Biochemist: The target is a GntR family transcriptional regulator from Bacillus: MELFKRTNLDKTELLLLYIMKELEADKAPVKLSYNQLQDYLRANRNTTSKAIKGLKEQGLLSVTVGQGKASNTYQLILGTKV

The starting nanobody, numbered sequentially along its chain, is: EVQLVESGGGLVKPGGSLRLSCAASGFTISTYVMAWFRQAPGKEREFVSAITLRDYEAYVDSVKGRFTISRDNAKNSLYLQMNSLRAEDTAVYYCAARRADAGSLWDVDYWGQGTLVTVSS

This is the structural model for those sequences.
């Protein structure tokens, strides 16, 4: 299973990566509220933010911040696009 | 000066194996997302595999289970073990390095010169 291969990503980061792959965020950007992400991760806001930061620091996730009250847009940076 | 130098390409029959190497100089690969791309004659360059700073491995679907990316930070080198090679794998293979904060796989800071892999019966 790809998610459990030789990696130092923590459990929340791996779950977030899997969620983004299931939402096909590698094929097109996905707009998600923090509440939706916390729900998917079953985690509080701080833990959710740390997982997002962890994937960004790995070069796996790109985040476009929403203006005002708008949700952020997430794109998974994997090798399935040209 | 920064260089990425690929080696290990060659001619191999279908079903065979090759191991590509990429030696980096002028920078430290441990802080980059390292990747392999390939370009077949007359086609656009395409992503093959990447390894992140914490060793998460990504692969294009067509090579999963056959190719294995790895790196050795002590030798400042990136590798691609290619098994069960097919004619469709014929291409020039390029080593690439990009910063983790780049917004795209294609925002590559450094490219290698490429090494040719030919899979032919």
């Amino acid at each position: 299973m790809e998610l459990f291969k030789r990696t130092n990503l923590d459990k929340t980061e791996l779950l977030l990566l899997y969620i983004m792959k299931e939402l096909e965020a590698d094929k097109a950007p996905v707009k998600l509220s923090y509440n939706q992400l916390q729900d998917y991760l079953r985690a509080n806001r701080n833990t959710t933010s740390k997982a997002i930061k962890g994937l960004k620091e790995q070069g796996l996730l790109s985040v476009t911040v929403g203006q005002g009250k708008a949700s952020n847009t997430y794109q998974l940076i994997l090798g399935t696009k040209v | 000066e920064v260089q990425l130098v690929e080696s290990g390409g060659g001619l191999v029959k279908p079903g065979g194996s090759l191991r590509l190497s990429c030696a980096a100089s002028g920078f430290t690969i441990s802080t980059y997302v390292m990747a392999w791309f390939r370009q077949a004659p007359g086609k656009e360059r395409e992503f093959v595999s990447a390894i992140t700073l914490r060793d998460y491995e990504a692969y294009v679907d067509s090579v999963k289970g056959r190719f294995t990316i790895s790196r050795d930070n002590a030798k400042n080198s990136l590798y691609l073990q290619m098994n069960s090679l097919r004619a469709e794998d014929t291409a020039v293979y390029y080593c690439a390095a990009r910063r983790a904060d780049a917004g795209s796989l294609w925002d590559v800071d450094y490219w290698g010169q490429g090494t040719l892999v030919t899979v032919s019966s």

Structural biologist: All structures and binding changes here are computed predictions, not laboratory measurements.

Biochemist: What would you expect the binder replacements R54T and D55T to do to binding?

Structural biologist: Probably weaken it greatly. In CDR2, R54 forms a salt bridge with target E13 and hydrogen bonds with target N8 and Q58, while D55 only grazes the target. Threonine lacks arginine's reach and charge, a plausible cause, though the candidate has no reliable pose.

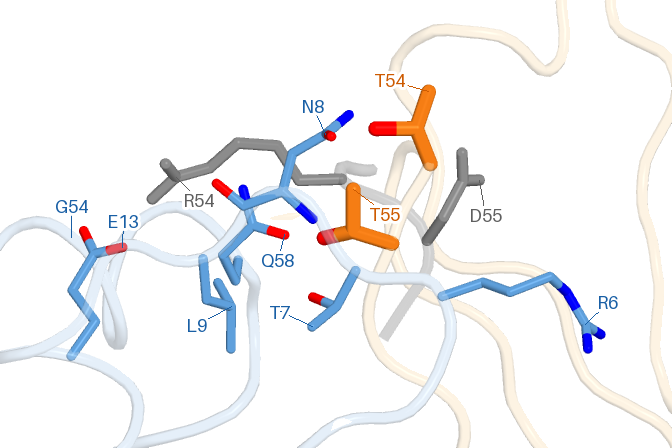
R54T and D55T overlaid on the parent's pose, with old side chains gray, new ones orange and target residues, including N8, E13 and Q58, blue. Here and below, any dashes link polar atoms that lie close in one sampled model; the text counts only contacts that most of the models share.

Biochemist: Would the candidate with Y56I and E57I bind less well than the parent?

Structural biologist: Yes, less well, by prediction. Binder Y56 rests against target L9, L17 and L60, and binder E57 pairs with target R6. The new contacts are uncertain, but isoleucines supply neither the broad ring nor the negative charge.

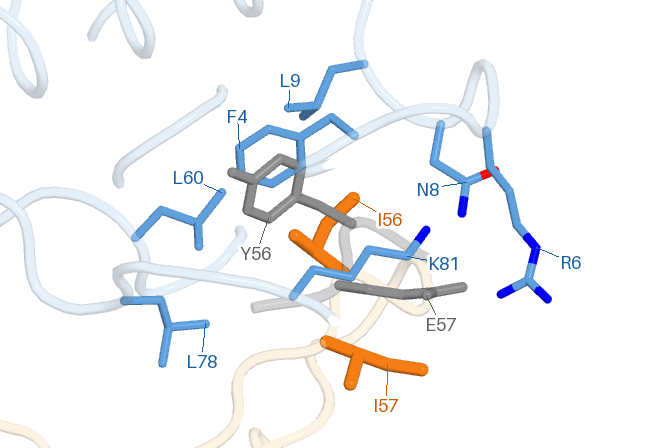
Y56I and E57I near target R6, L9 and L60.

Biochemist: With D55G and Y56N, is binding tightened or loosened?

Structural biologist: Loosened, the model suggests, with no dependable placement. Small, polar asparagine seems a poor substitute for tyrosine against the target's leucines, although glycine at the lightly engaged position 55 could also make CDR2 too flexible.

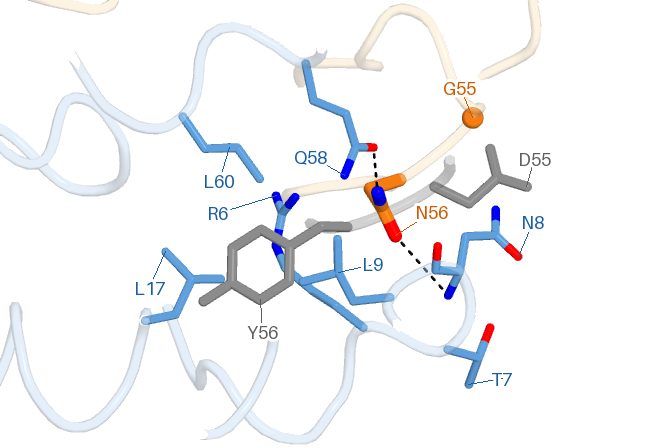
D55G and Y56N near target N8, L9, L17 and L60.

Biochemist: Does combining R98D and W106Y in CDR3 weaken or strengthen binding?

Structural biologist: It weakens predicted binding sharply. Binder R98 hydrogen bonds to the backbone of target G59, whereas W106 has no consistent contact. Aspartate cannot donate that bond, but the pose is unresolved, and replacing tryptophan might also disturb the loop.

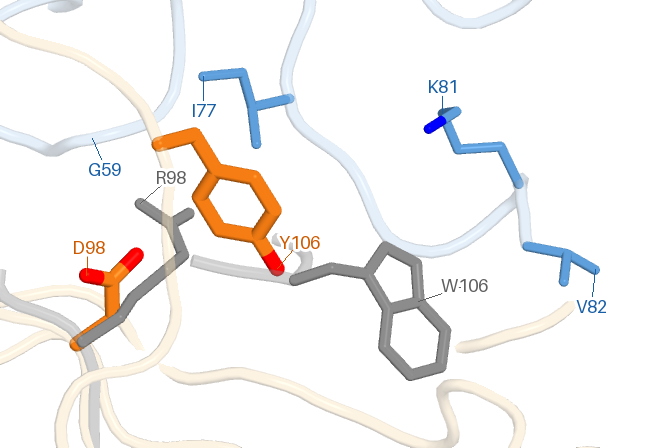
R98D and W106Y overlaid on the parent's pose, near target G59, I77 and K81.

Biochemist: What should R54H alone do, if anything?

Structural biologist: I would expect much weaker binding. No convincing complex emerges. Histidine is shorter than arginine and mostly neutral, so it probably cannot hold both target E13 and the backbone of target N8. Losing this arginine is costly even with D55 intact.

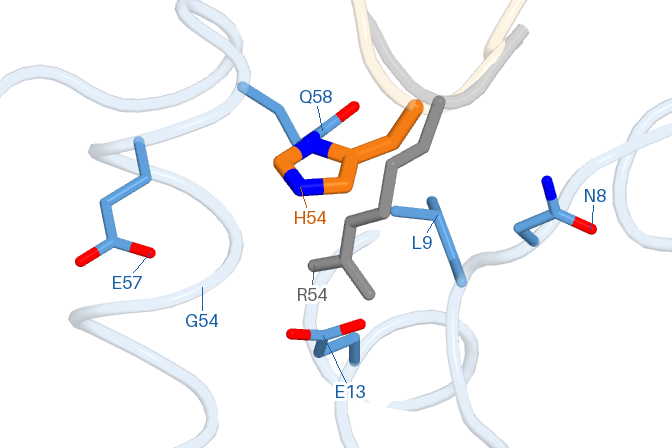
R54H overlaid on the parent's pose, near target N8, E13 and Q58.

Biochemist: Would the L105V candidate bind less well than the parent?

Structural biologist: No, it is predicted to bind better, and becomes the parent. At this CDR3 position, leucine lies against target I77 and L78, while valine meets I77 and G79. A shorter hydrophobic side chain may fit that target loop more comfortably.

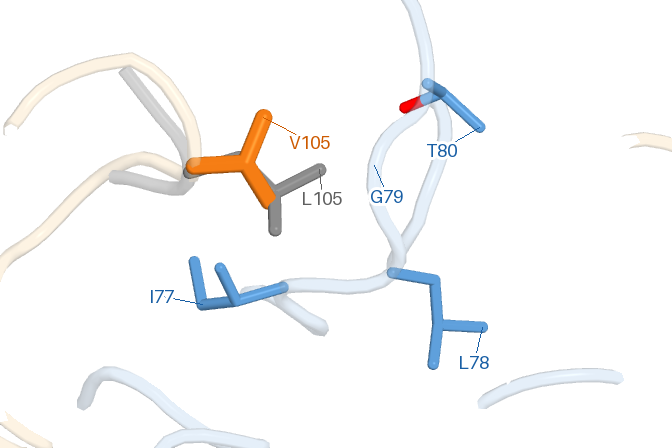
L105V near target I77, L78 and G79.

Biochemist: With R54Q and V105S, does binding tighten or loosen?

Structural biologist: It loosens greatly in the prediction, leaving no trustworthy pose. Glutamine cannot form arginine's salt bridge to target E13, and serine offers target I77 and G79 less nonpolar surface than valine. Either loss could contribute.

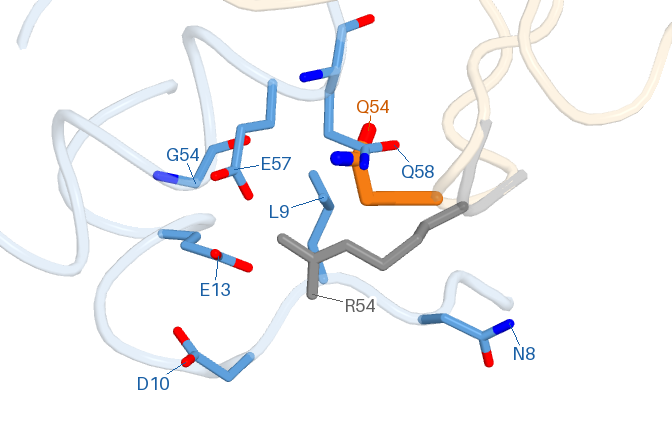
R54Q overlaid on the parent's pose, near target N8, E13 and Q58.

Biochemist: Do V33T and A100L weaken or strengthen binding?

Structural biologist: They weaken modelled binding considerably. V33 in CDR1 and A100 in CDR3 both skim target Q58 and G59, with A100 also near target K56 and E57. Leucine may crowd this spot, or threonine add unwelcome polarity, but their contacts cannot be assigned.

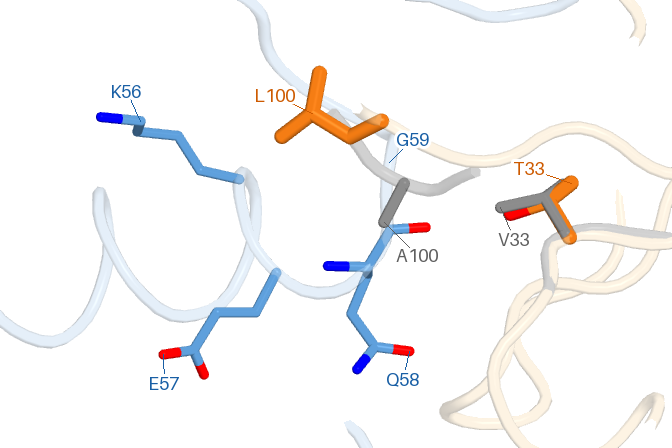
V33T and A100L overlaid on the parent's pose, near target K56, E57, Q58 and G59.

Biochemist: What do you expect from G103L with S104V?

Structural biologist: Much weaker predicted binding. Both original CDR3 residues only brush target I77, and the candidate has no clear placement, so contacts don't explain it. Bulkier residues might distort the loop.

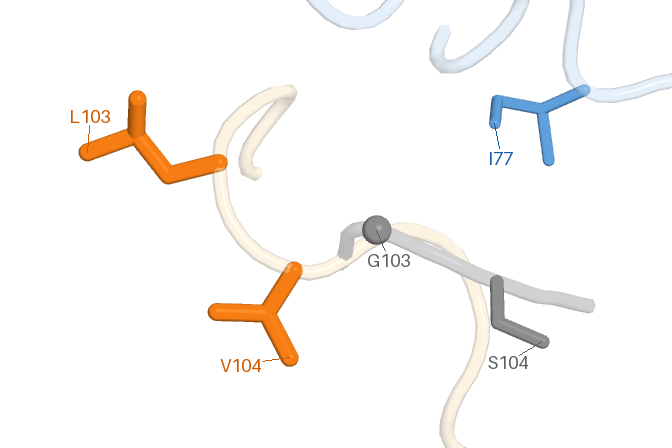
G103L and S104V overlaid on the parent's pose, near target I77.

Biochemist: Would a candidate carrying D55Q and A58V bind less well than the parent?

Structural biologist: No, its computed binding is better, and both CDR2 replacements carry forward. Valine at 58 packs against target L78, which alanine scarcely reaches, while position 55 stays peripheral. The added hydrophobic contact is a reasonable explanation, but removing aspartate's charge could also matter.

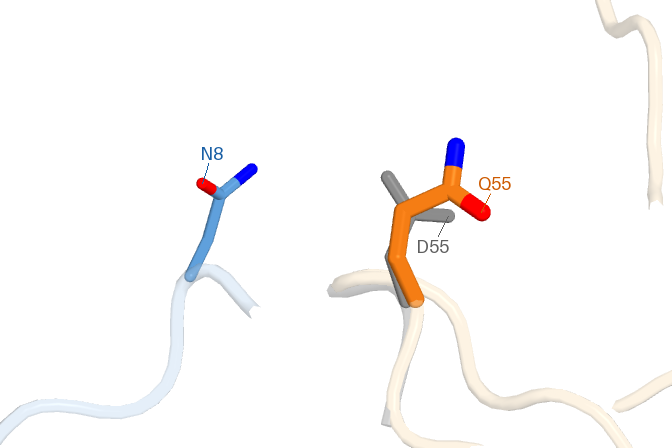
D55Q near target N8.

Biochemist: With V33L and A100T, is binding tightened or loosened?

Structural biologist: Loosened markedly, by the look of the prediction. Binder L33 stays marginal, like valine, while T100 presses against target E57, Q58 and G59, which alanine only skims. Extra contact need not help: these larger residues may keep the rest of the binder from settling.

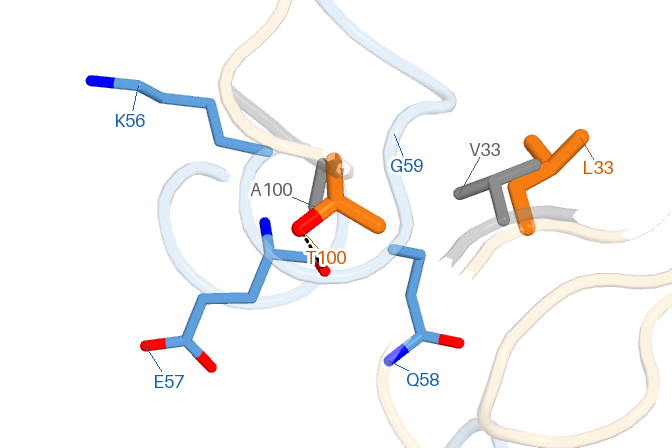
V33L and A100T near target E57, Q58 and G59.

Biochemist: Does L53R weaken or strengthen binding?

Structural biologist: It weakens it in the model. The backbone of L53, in CDR2, hydrogen bonds to target Q58; arginine instead bonds to the backbone of target E57. That appears a poor exchange, perhaps because Q58 helps position the whole binder loop.

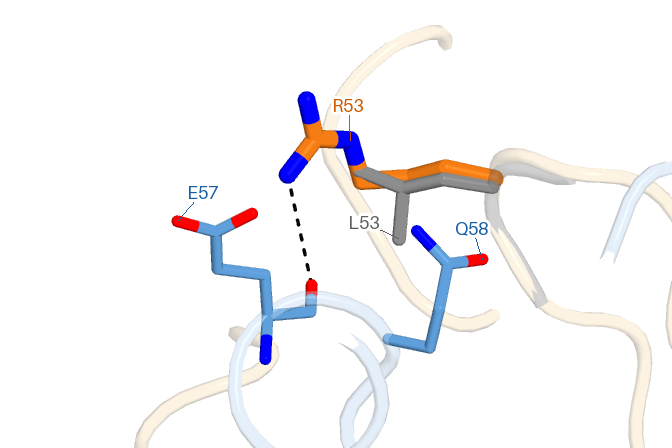
L53R near target E57 and Q58.

Biochemist: What would A100G and G103D do to the strength of binding?

Structural biologist: They are expected to reduce it greatly. The parent's light contacts, A100 around target Q58 and G103 at target I77, don't account for that, and the new pose is uncertain. Adding one glycine and removing another may change CDR3's preferred shape.

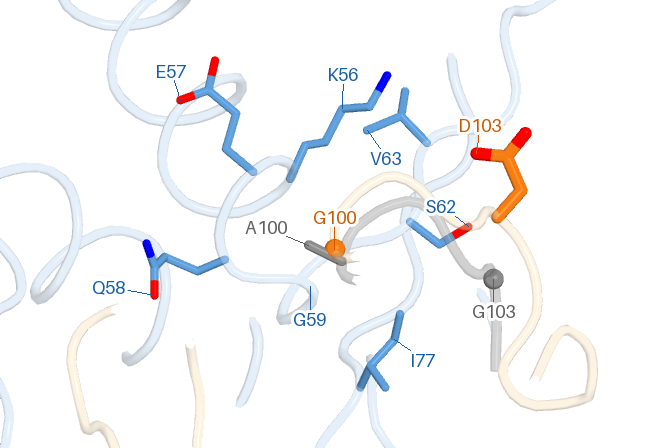
A100G and G103D near target Q58, G59, S62 and I77.

Biochemist: Would the candidate with Q55E and S104D bind less well than the parent?

Structural biologist: No, better, according to the prediction, so it becomes the parent. Binder 55 still grazes target R6, and 104 now brushes target K81 as well as I77. The acids may suit those positive neighbours, though neither forms a salt bridge. Elsewhere, binder L53 gains packing against target Q58, and binder E57 against target K5. Neither replacement can be credited alone.

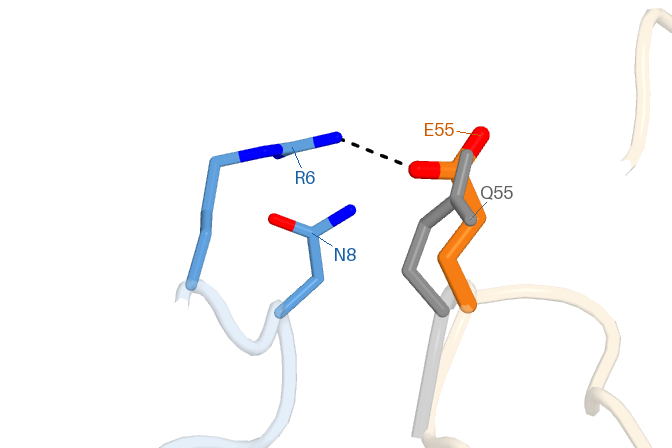
Q55E near target R6 and N8.

Biochemist: With R98Q, is binding tighter or looser?

Structural biologist: Far looser, as modelled, with no credible pose. Glutamine can donate hydrogen bonds, but may not reach the backbone of target G59 as arginine does. The missing positive charge could matter too.

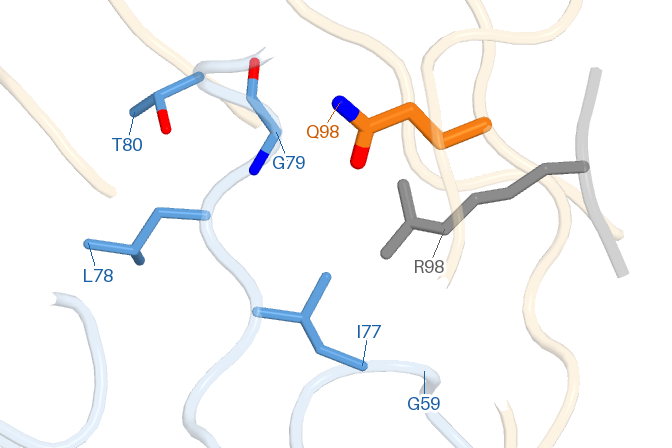
R98Q near target G59, I77 and L78.

Biochemist: Do L53F and A100L weaken or strengthen binding?

Structural biologist: They weaken predicted binding severely. Phenylalanine may upset leucine's fit against target Q58, while leucine at 100 may crowd the stretch that alanine skims. Without a reliable pose, both remain inferences.

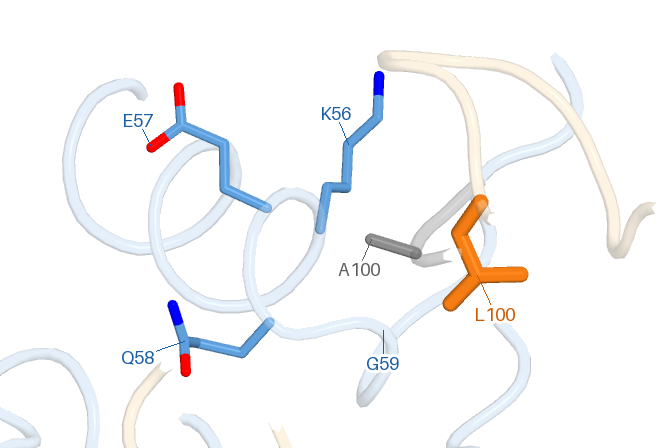
A100L overlaid on the parent's pose, near target K56, E57, Q58 and G59.

Biochemist: Which design comes out best overall?

Structural biologist: The one carrying D55E, A58V, S104D and L105V, with a confidently modelled interface and far better predicted binding than the start: EVQLVESGGGLVKPGGSLRLSCAASGFTISTYVMAWFRQAPGKEREFVSAITLREYEVYVDSVKGRFTISRDNAKNSLYLQMNSLRAEDTAVYYCAARRADAGDVWDVDYWGQGTLVTVSS

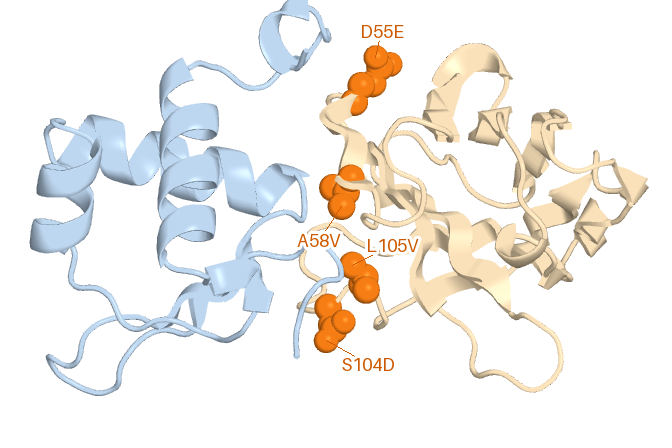
The final complex, with the target pale blue, the binder pale orange and side chains that differ from the start as orange spheres.

Biochemist: What does this target want from a binder?

Structural biologist: The predictions favor arginine at binder 54, reaching target E13 and N8, and at 98, reaching the backbone of target G59. They also prefer leucine to arginine at 53, beside target Q58. Single replacements support all three. Binder T52 also hydrogen bonds to Q58, though no candidate varies it.

Hydrophobic contact comes from aromatic Y56 against target L9, L14, L17 and L60, and from compact valines at 58 and 105 against target L78 and G79, with framework F47 also meeting G79. Acids at binder 55, 57 and 104 appear to suit target R6, K5 and K81, though that evidence comes from paired replacements.

The predictions argue against shortening either arginine or giving up the ring at 56. More tentatively, they favor keeping binder V33, A100 and G103 as they are: these residues hardly touch the target, yet every candidate altering them fares much worse.